Client: Which surface of the target does the binder cover? The target is a bacterial nucleoside deaminase, and the binder is a 65-residue minibinder.

Target: MSDKQFMENAIALSFQAMRENRGGPYGAVVVKDGQIIGRGMNEVTSLNDPTAHAEMTAIREACQALGSWQLNGCELYTSCEPCPMCLAAAYWSQLERIYYGNSREAAARFGFSSQNIYDEVAKSQEDRRLPMVPLMQPEALEAFEEWANKADRKGY

Starting binder: GVKDEGTALFSIAYDLYKRDLATNDETSEMARLFYHVMKGGPEEAAEALAELRRLVDRVQRRAAQ

This is the structural model for those sequences.
Amino acid sequence: MSDKQFMENAIALSFQAMRENRGGPYGAVVVKDGQIIGRGMNEVTSLNDPTAHAEMTAIREACQALGSWQLNGCELYTSCEPCPMCLAAAYWSQLERIYYGNSREAAARFGFSSQNIYDEVAKSQEDRRLPMVPLMQPEALEAFEEWANKADRKGY
Amino acid sequence: GVKDEGTALFSIAYDLYKRDLATNDETSEMARLFYHVMKGGPEEAAEALAELRRLVDRVQRRAAQ
């Protein structure tokens, strides 16, 4: 399949999501070696899961298909530029490339905006609207110290 | 209309995929056909819809056996 055909598959999922009220008009596929190995559509409102973005579902499905948390050699095709959550998931999974259809600016014209989250992440912690309070650091650190000495640990 | 019927057919296709009853290649082709139902002109959409219907029917019948 071509790059255009992968994007056509992602766009088809975006139509399905909105027409069936599964969620917003978002679709995504993960590709390895010319084959789609993960598919997703937005299901946030149908599943009551704020993380059920098209990209998240496609990445999770691809990881299950490969039996790995790493998607080396894989590319993401998504109908819209990823939000910060999905972009971070792409980094954590080690995707090699993202192709996107609609830009964030295009989506924002229709009330779909992640710009406020991008702006927040770029700020220092003290300046963010969401408070983050440190608590019980010495006790929490003990698991990291044990990890460092765990002979059978699986790194990542 | 054509788009509504295509949406209903692709809903079946996606359910078959999630239940492991459609192959990867079949799912990709059903999605491609649904894309052309949504984006094509009247003749292209009608042809894509007819082909989508035939493919979904074939996969459904196999799954029921």

Consultant: It covers the target's helical face from E8 to E20, the neighbouring strand residues I36, R39 and M41, and E61 on another helix. The binder's first two helices make the contacts. All structures and outcomes here are computed, with no lab measurement behind them.

Client: The first round mutates the binder from A to M at position 31, F to R at 34 and Y to G at 35. Where does it land relative to the start?

Consultant: Far below it, with no reliable bound arrangement predicted. In the starting second helix, A31 rests on target N9, F34 on target A12, F15 and Q16, and Y35 on target E8 and I11. Losing both rings plausibly strips away that packing, though no single mutation can be blamed. The start remains the current lead.

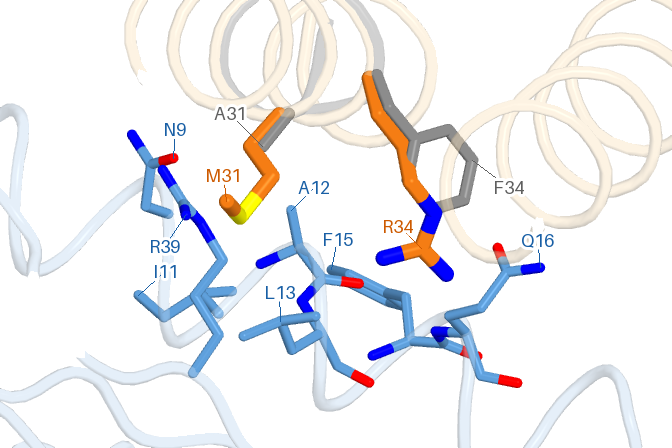
A to M at 31 and F to R at 34, overlaid on the earlier pose near target N9, A12 and F15, with old side chains gray, new ones orange and target residues blue. Each close-up shows one of several predicted models, with close polar atoms joined by dashes; the discussion ignores those that don't recur across predictions.

Client: Evaluate N to Y at position 24, F to Q at 34 and M to Y at 38: better binder, worse or equivalent?

Consultant: A far worse binder, by prediction. Binder N24 originally hydrogen bonds to target R39 and the backbone of target I36, while binder F34 and M38 share target F15. The mutations may disturb both patches, but the variant's placement is too uncertain to tell.

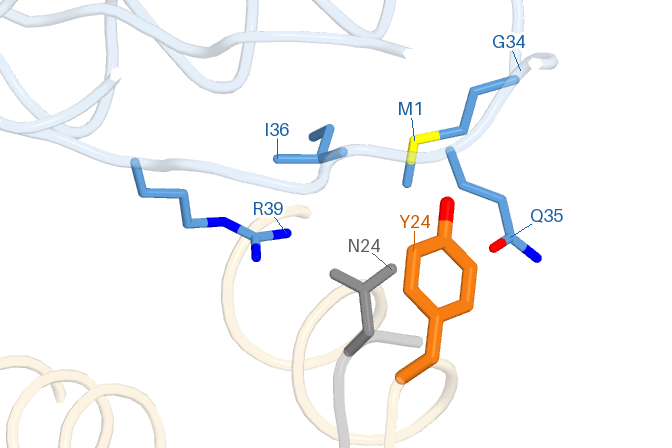
N to Y at 24, near target I36 and R39.

Client: In which direction does Y to E at position 35 push binding?

Consultant: Steeply downward, in the prediction. Glutamate still touches target I11, but it puts a negative charge beside target E8, where the ring previously packs. Repulsion and lost ring surface are likely causes. Elsewhere, binder N24 loses its backbone hydrogen bond to target R39.

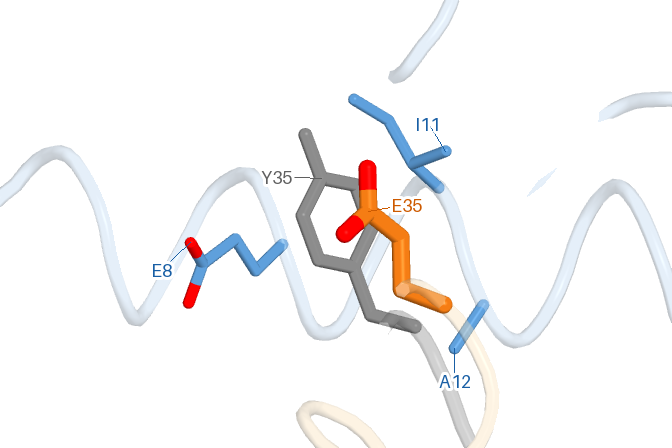
Y to E at 35, near target E8, I11 and A12.

Client: Does A to S at position 31, with K to W at 39, tend to improve or spoil binding?

Consultant: It is predicted to spoil it badly. In the lead, binder A31 lies against target N9 and binder K39 against target F15. Serine favors helices less than alanine, and tryptophan may be too bulky, but without a dependable model of the complex these remain guesses.

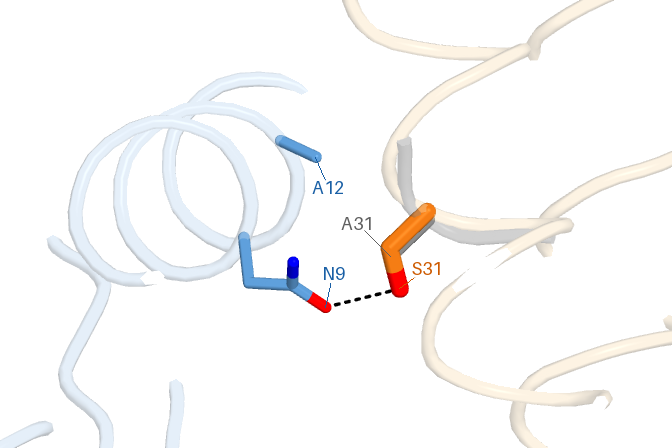
A to S at 31, near target N9 and A12.

Client: Indicate whether T to I at position 7, with Y to R at 17, raises, lowers or preserves binding.

Consultant: It lowers predicted binding sharply. In the first helix, isoleucine keeps threonine's packing on target R19 but loses the hydrogen bonds to target Q16 and R19. Binder Y17 lies across target R39 and E61; arginine forms a salt bridge with that glutamate but brings like charge close to that arginine. Binder K18 also loses its bridge to target E61, so the new pairing may merely replace an old one.

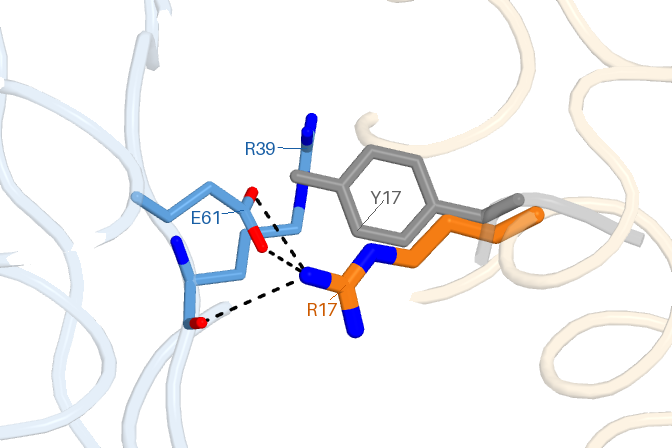
Y to R at 17, near target R39 and E61.

Client: Where does a variant with D to Y at position 4, N to Q at 24 and M to I at 38 land against the current lead?

Consultant: Far below it, as modelled. Glutamine preserves asparagine's hydrogen bonds. Target R19, however, loses both its salbridge partner, binder D4, and its packing against binder residue 38, which suggests that holding this arginine matters.

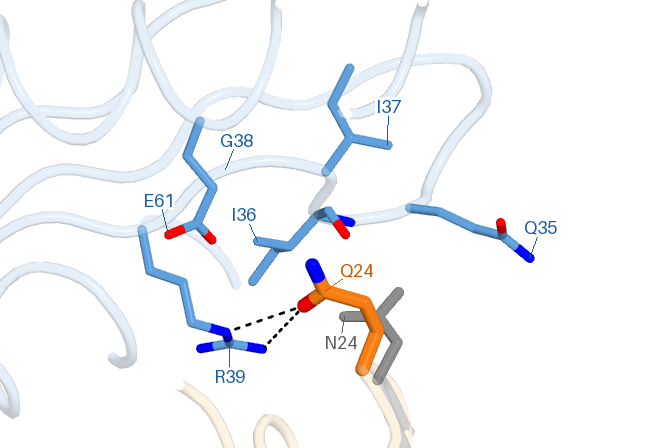
N to Q at 24, near target I36 and R39.

Client: Is F to Y at position 34 better, worse or equivalent?

Consultant: Better, by prediction, and it becomes the current lead. The ring covers the same target residues, A12, F15 and Q16, and binder T7 gains packing on target E20. The added hydroxyl shows no hydrogen bond, so the contacts explain little of the gain.

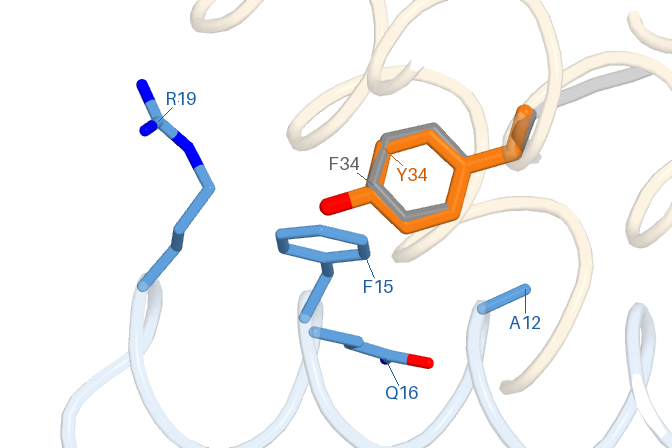
F to Y at 34, near target A12, F15 and Q16.

Client: Which way do Y to W at position 14 and S to D at 28 push binding?

Consultant: Upward, in the prediction, and both join the current lead. Tryptophan keeps tyrosine's contacts with target L13, Q16 and M41, and its larger ring also reaches target R39. Aspartate stays against target M1 and turns serine's hydrogen bond with target R39 into a salt bridge. Either could supply the gain. Meanwhile, binder S11 adds a hydrogen bond to target R22, and binder A31 leaves target N9.

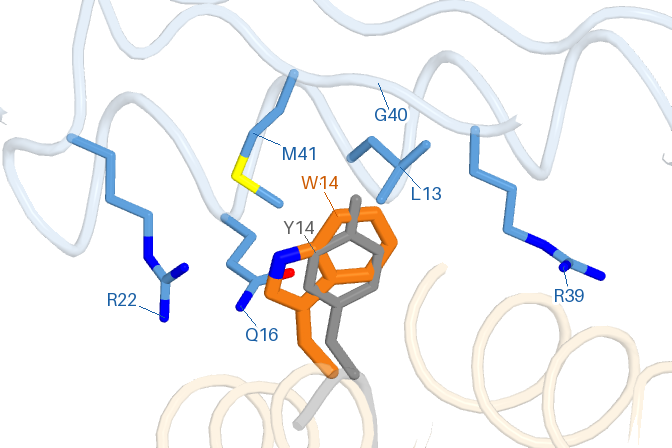
Y to W at 14, near target L13, Q16, R39 and M41.

Client: Do K to M at position 18, Y to E at 34 and Y to R at 35 improve or spoil binding?

Consultant: They are expected to spoil it severely, and no convincing complex emerges. Methionine cannot replace lysine's salt bridge to target E61, and charged side chains displace the rings covering target I11, A12 and F15. Burying charges on that nonpolar patch is probably costly.

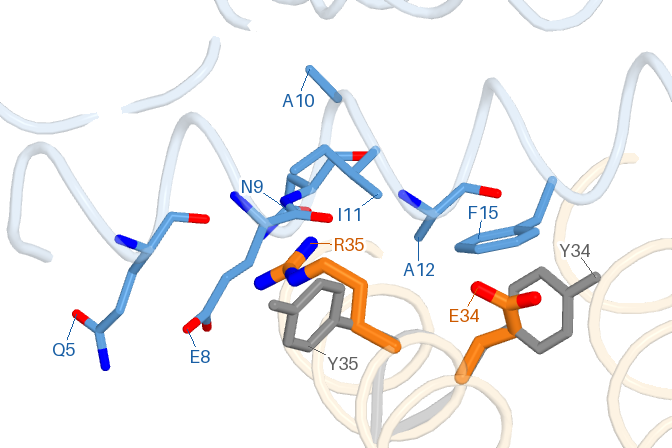
Y to R at 35 and Y to E at 34, overlaid on the earlier pose near target E8, I11, A12 and F15.

Client: Do K to M at position 3, D to E at 4 and K to L at 18 raise, lower or preserve binding?

Consultant: They lower computed binding greatly. Methionine settles against target R19, which lysine only grazes, but the salt bridges from binder position 4 to target R19 and from position 18 to target E61 both disappear. Glutamate has aspartate's charge, so geometry may matter too. Binder Y34 also slips off target F15 and Q16.

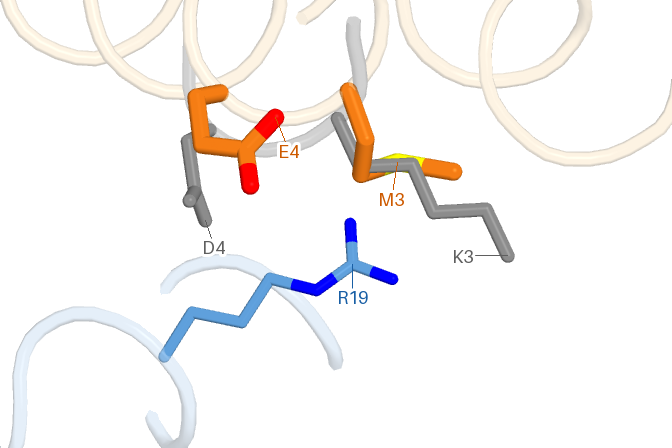
K to M at 3 and D to E at 4, near target R19.

Client: Where do S to A at position 11, Y to R at 17 and K to H at 39 leave the design relative to the current lead?

Consultant: Far below it, with no trustworthy placement predicted. Alanine lacks the hydroxyl with which serine can bond to target E20 and R22, arginine again risks repelling target R39, and histidine alters the side chain resting on target F15. Their effects cannot be separated.

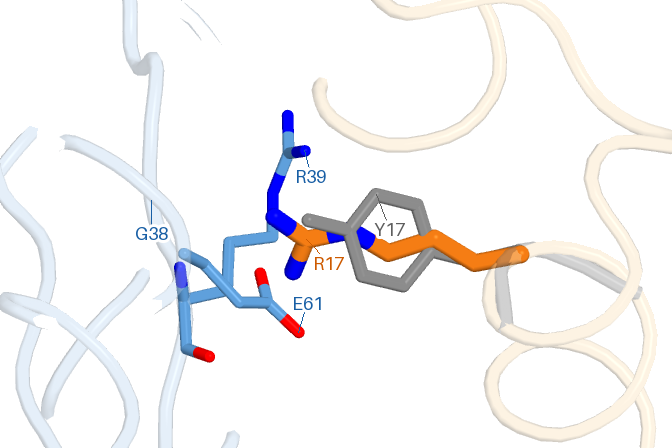
Y to R at 17, overlaid on the earlier pose near target R39 and E61.

Client: Evaluate Y to W at position 17 with M to K at 38: better, worse or equivalent?

Consultant: Far worse, by prediction, and how it would sit is unclear. Tryptophan is aromatic but lacks tyrosine's hydroxyl for bonding to target E61. Lysine would put positive charge where methionine lies against target F15 and R19. Either could be damaging.

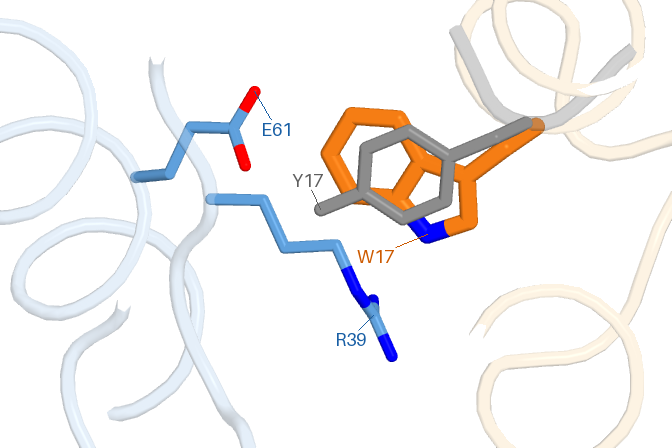
Y to W at 17, overlaid on the earlier pose near target R39 and E61.

Client: In which direction does L to H at position 21 move binding?

Consultant: Nowhere much; predicted binding stays about level. This binder loop position makes no lasting target contact with either side chain, which probably explains the tolerance. The current lead keeps leucine.

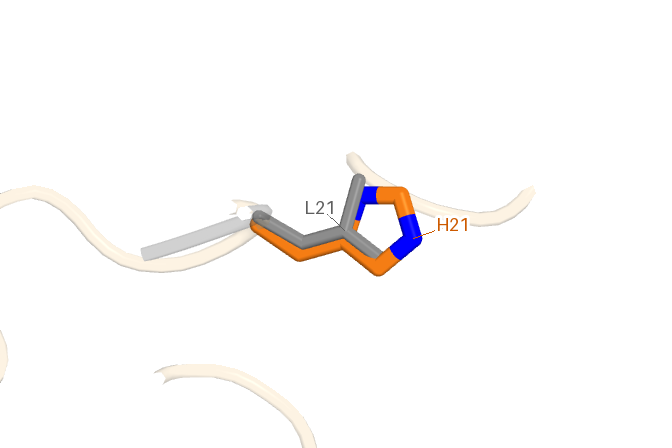
L to H at 21, with no target residue near enough to draw.

Client: Do D to G at position 20, Y to L at 34 and A to R at 46 tend to improve or spoil binding?

Consultant: They improve predicted binding, and all three enter the current lead. Binder positions 20, in a loop, and 46, in the third helix, have no stable target contact before or after. Leucine keeps target A12 but gives up target F15 and Q16. Binder T7 trades its hydrogen bond to target R19 for bonds to target Q16 and E20, while binder S11 loses those to target E20 and R22. The binder may be reseating slightly, but the contacts do not identify the cause.

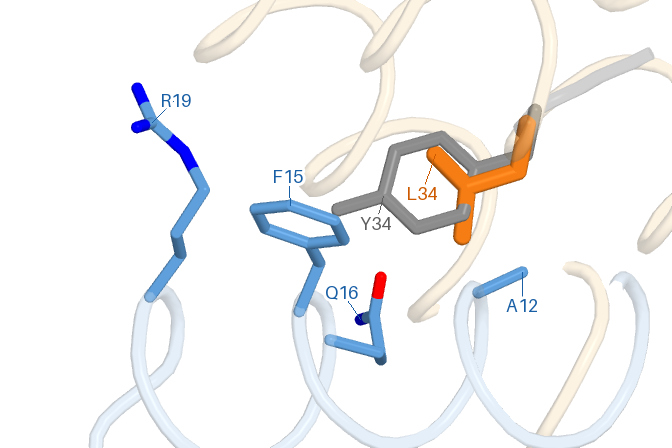
Y to L at 34, near target A12, F15 and Q16.

Client: Indicate whether Y to K at position 35 raises, lowers or preserves binding.

Consultant: It lowers modelled binding drastically, leaving no credible bound arrangement. Lysine might seem a natural partner for target E8, yet both charges fare badly here. That suggests tyrosine's packing across target E8 and I11 matters more than charge pairing.

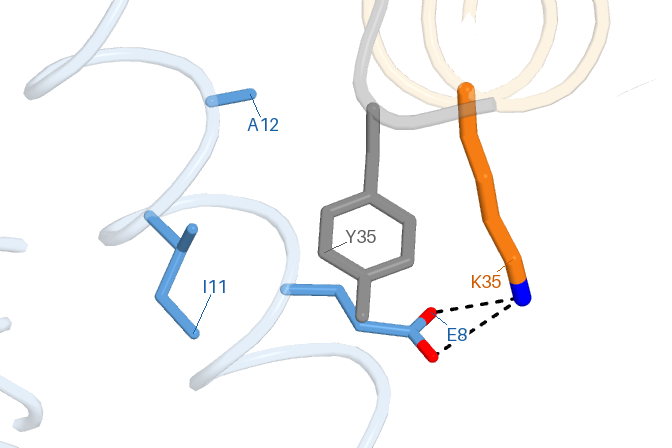
Y to K at 35, near target E8, I11 and A12.

Client: Where does Y to H at position 35 land against the current lead?

Consultant: Below it, though the predicted drop is smaller than with lysine. Histidine keeps a ring against target E8 but loses target I11, and a new backbone hydrogen bond between binder A8 and target E20 apparently does not compensate. The site seems to prefer a larger, less polar ring.

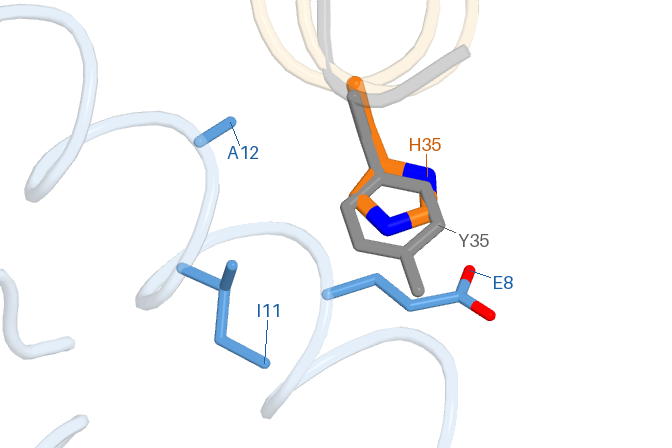
Y to H at 35, near target E8, I11 and A12.

Client: Does Y to K at position 17, with K to L at 39, give a better, worse or equivalent binder?

Consultant: A worse one, as computed. Leucine maintains the contact with target F15. Lysine at 17 loses tyrosine's packing and hydrogen bonds with target R39 and E61, and sets positive charge near that arginine. This looks the likelier cause, although the round does not isolate it.

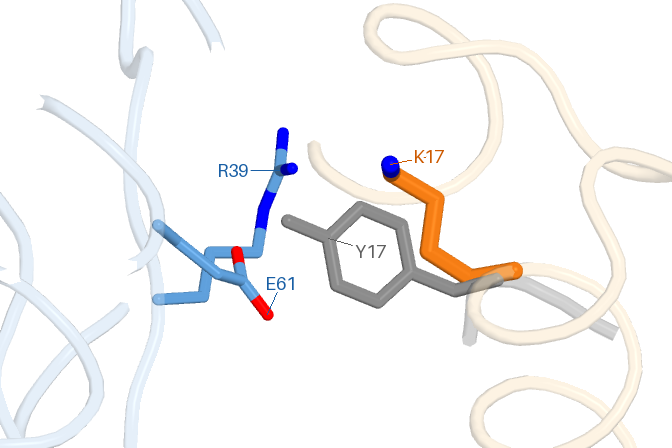
Y to K at 17, near target R39 and E61.

Client: Which way does D to K at position 28 push binding?

Consultant: Strongly downward, in the prediction. Aspartate's salt bridge to target R39 and its contact with target M1 vanish, and lysine lies against target Q5 and I36 instead. Binder Y17 also loses its hydrogen bond to target R39, so reversing the charge appears to unsettle the network around that arginine.

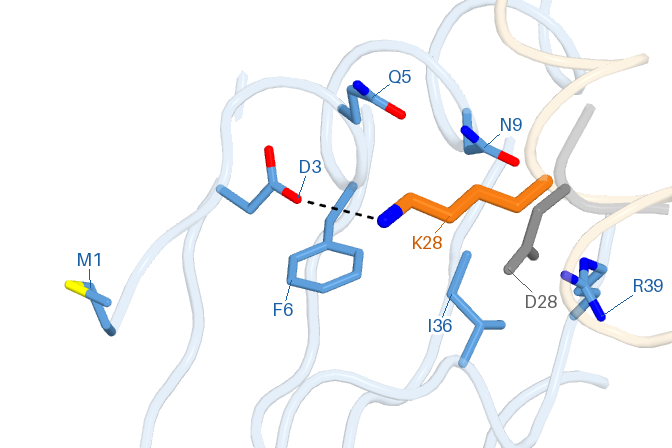
D to K at 28, near target M1, Q5, I36 and R39.

Client: Do T to V at position 7, F to I at 10 and D to W at 28 improve or spoil binding?

Consultant: They are predicted to spoil it badly, with no well-defined complex. Valine removes threonine's hydroxyl beside target Q16 and E20, isoleucine removes the ring on target L13 and Q16, and tryptophan cannot form a salt bridge with target R39. Any of these losses could contribute.

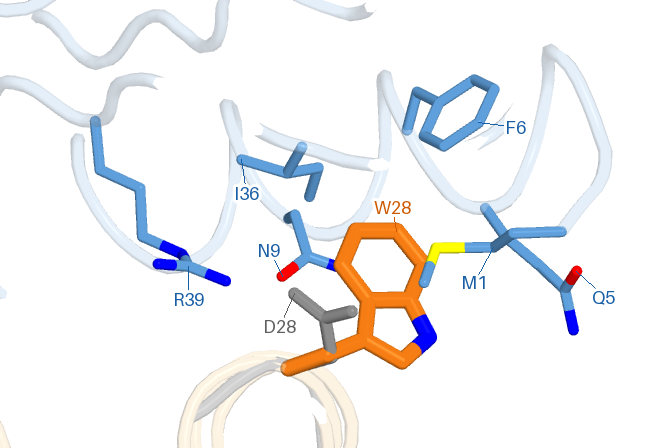
D to W at 28, overlaid on the earlier pose near target M1, I36 and R39.

Client: Which design is best overall?

Consultant: The lead from round fourteen, which has a confidently modelled interface and is predicted to bind far better than the start. It carries Y to W at position 14, D to G at 20, S to D at 28, F to L at 34 by way of tyrosine, and A to R at 46.

Final binder: GVKDEGTALFSIAWDLYKRGLATNDETDEMARLLYHVMKGGPEEAREALAELRRLVDRVQRRAAQ

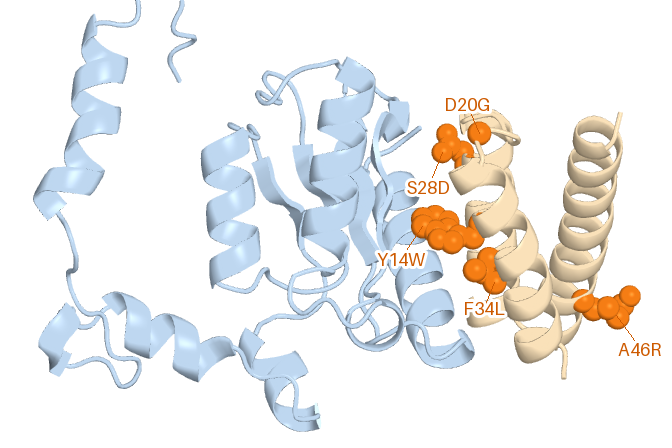
The final complex, with the target pale blue, the binder pale orange and side chains that differ from the start as orange spheres.

Client: What does this target want from a binder?

Consultant: The predictions favor surrounding target R39 with aromatic rings at binder positions 14 and 17, a hydrogen-bonding amide at 24 and a negative charge at 28. Tyrosine seems to suit 17 because it engages both target R39 and E61 without repelling either.

Along the target's helical face, they favor keeping binder T7 for hydrogen bonds and binder F10, Y35 and M38 for packing, with the clearest evidence for Y35. Binder position 34 accepts an aromatic ring or, alongside other mutations, leucine. Binder D4 and K18 supply salt bridges to target R19 and E61, though their value is inferred only from combined mutations.

The predictions argue against positive charge at binder positions 17 and 28, either charge or a smaller ring at 35, and, less certainly, strongly polar side chains at 34 or trading those salt bridges for nonpolar bulk.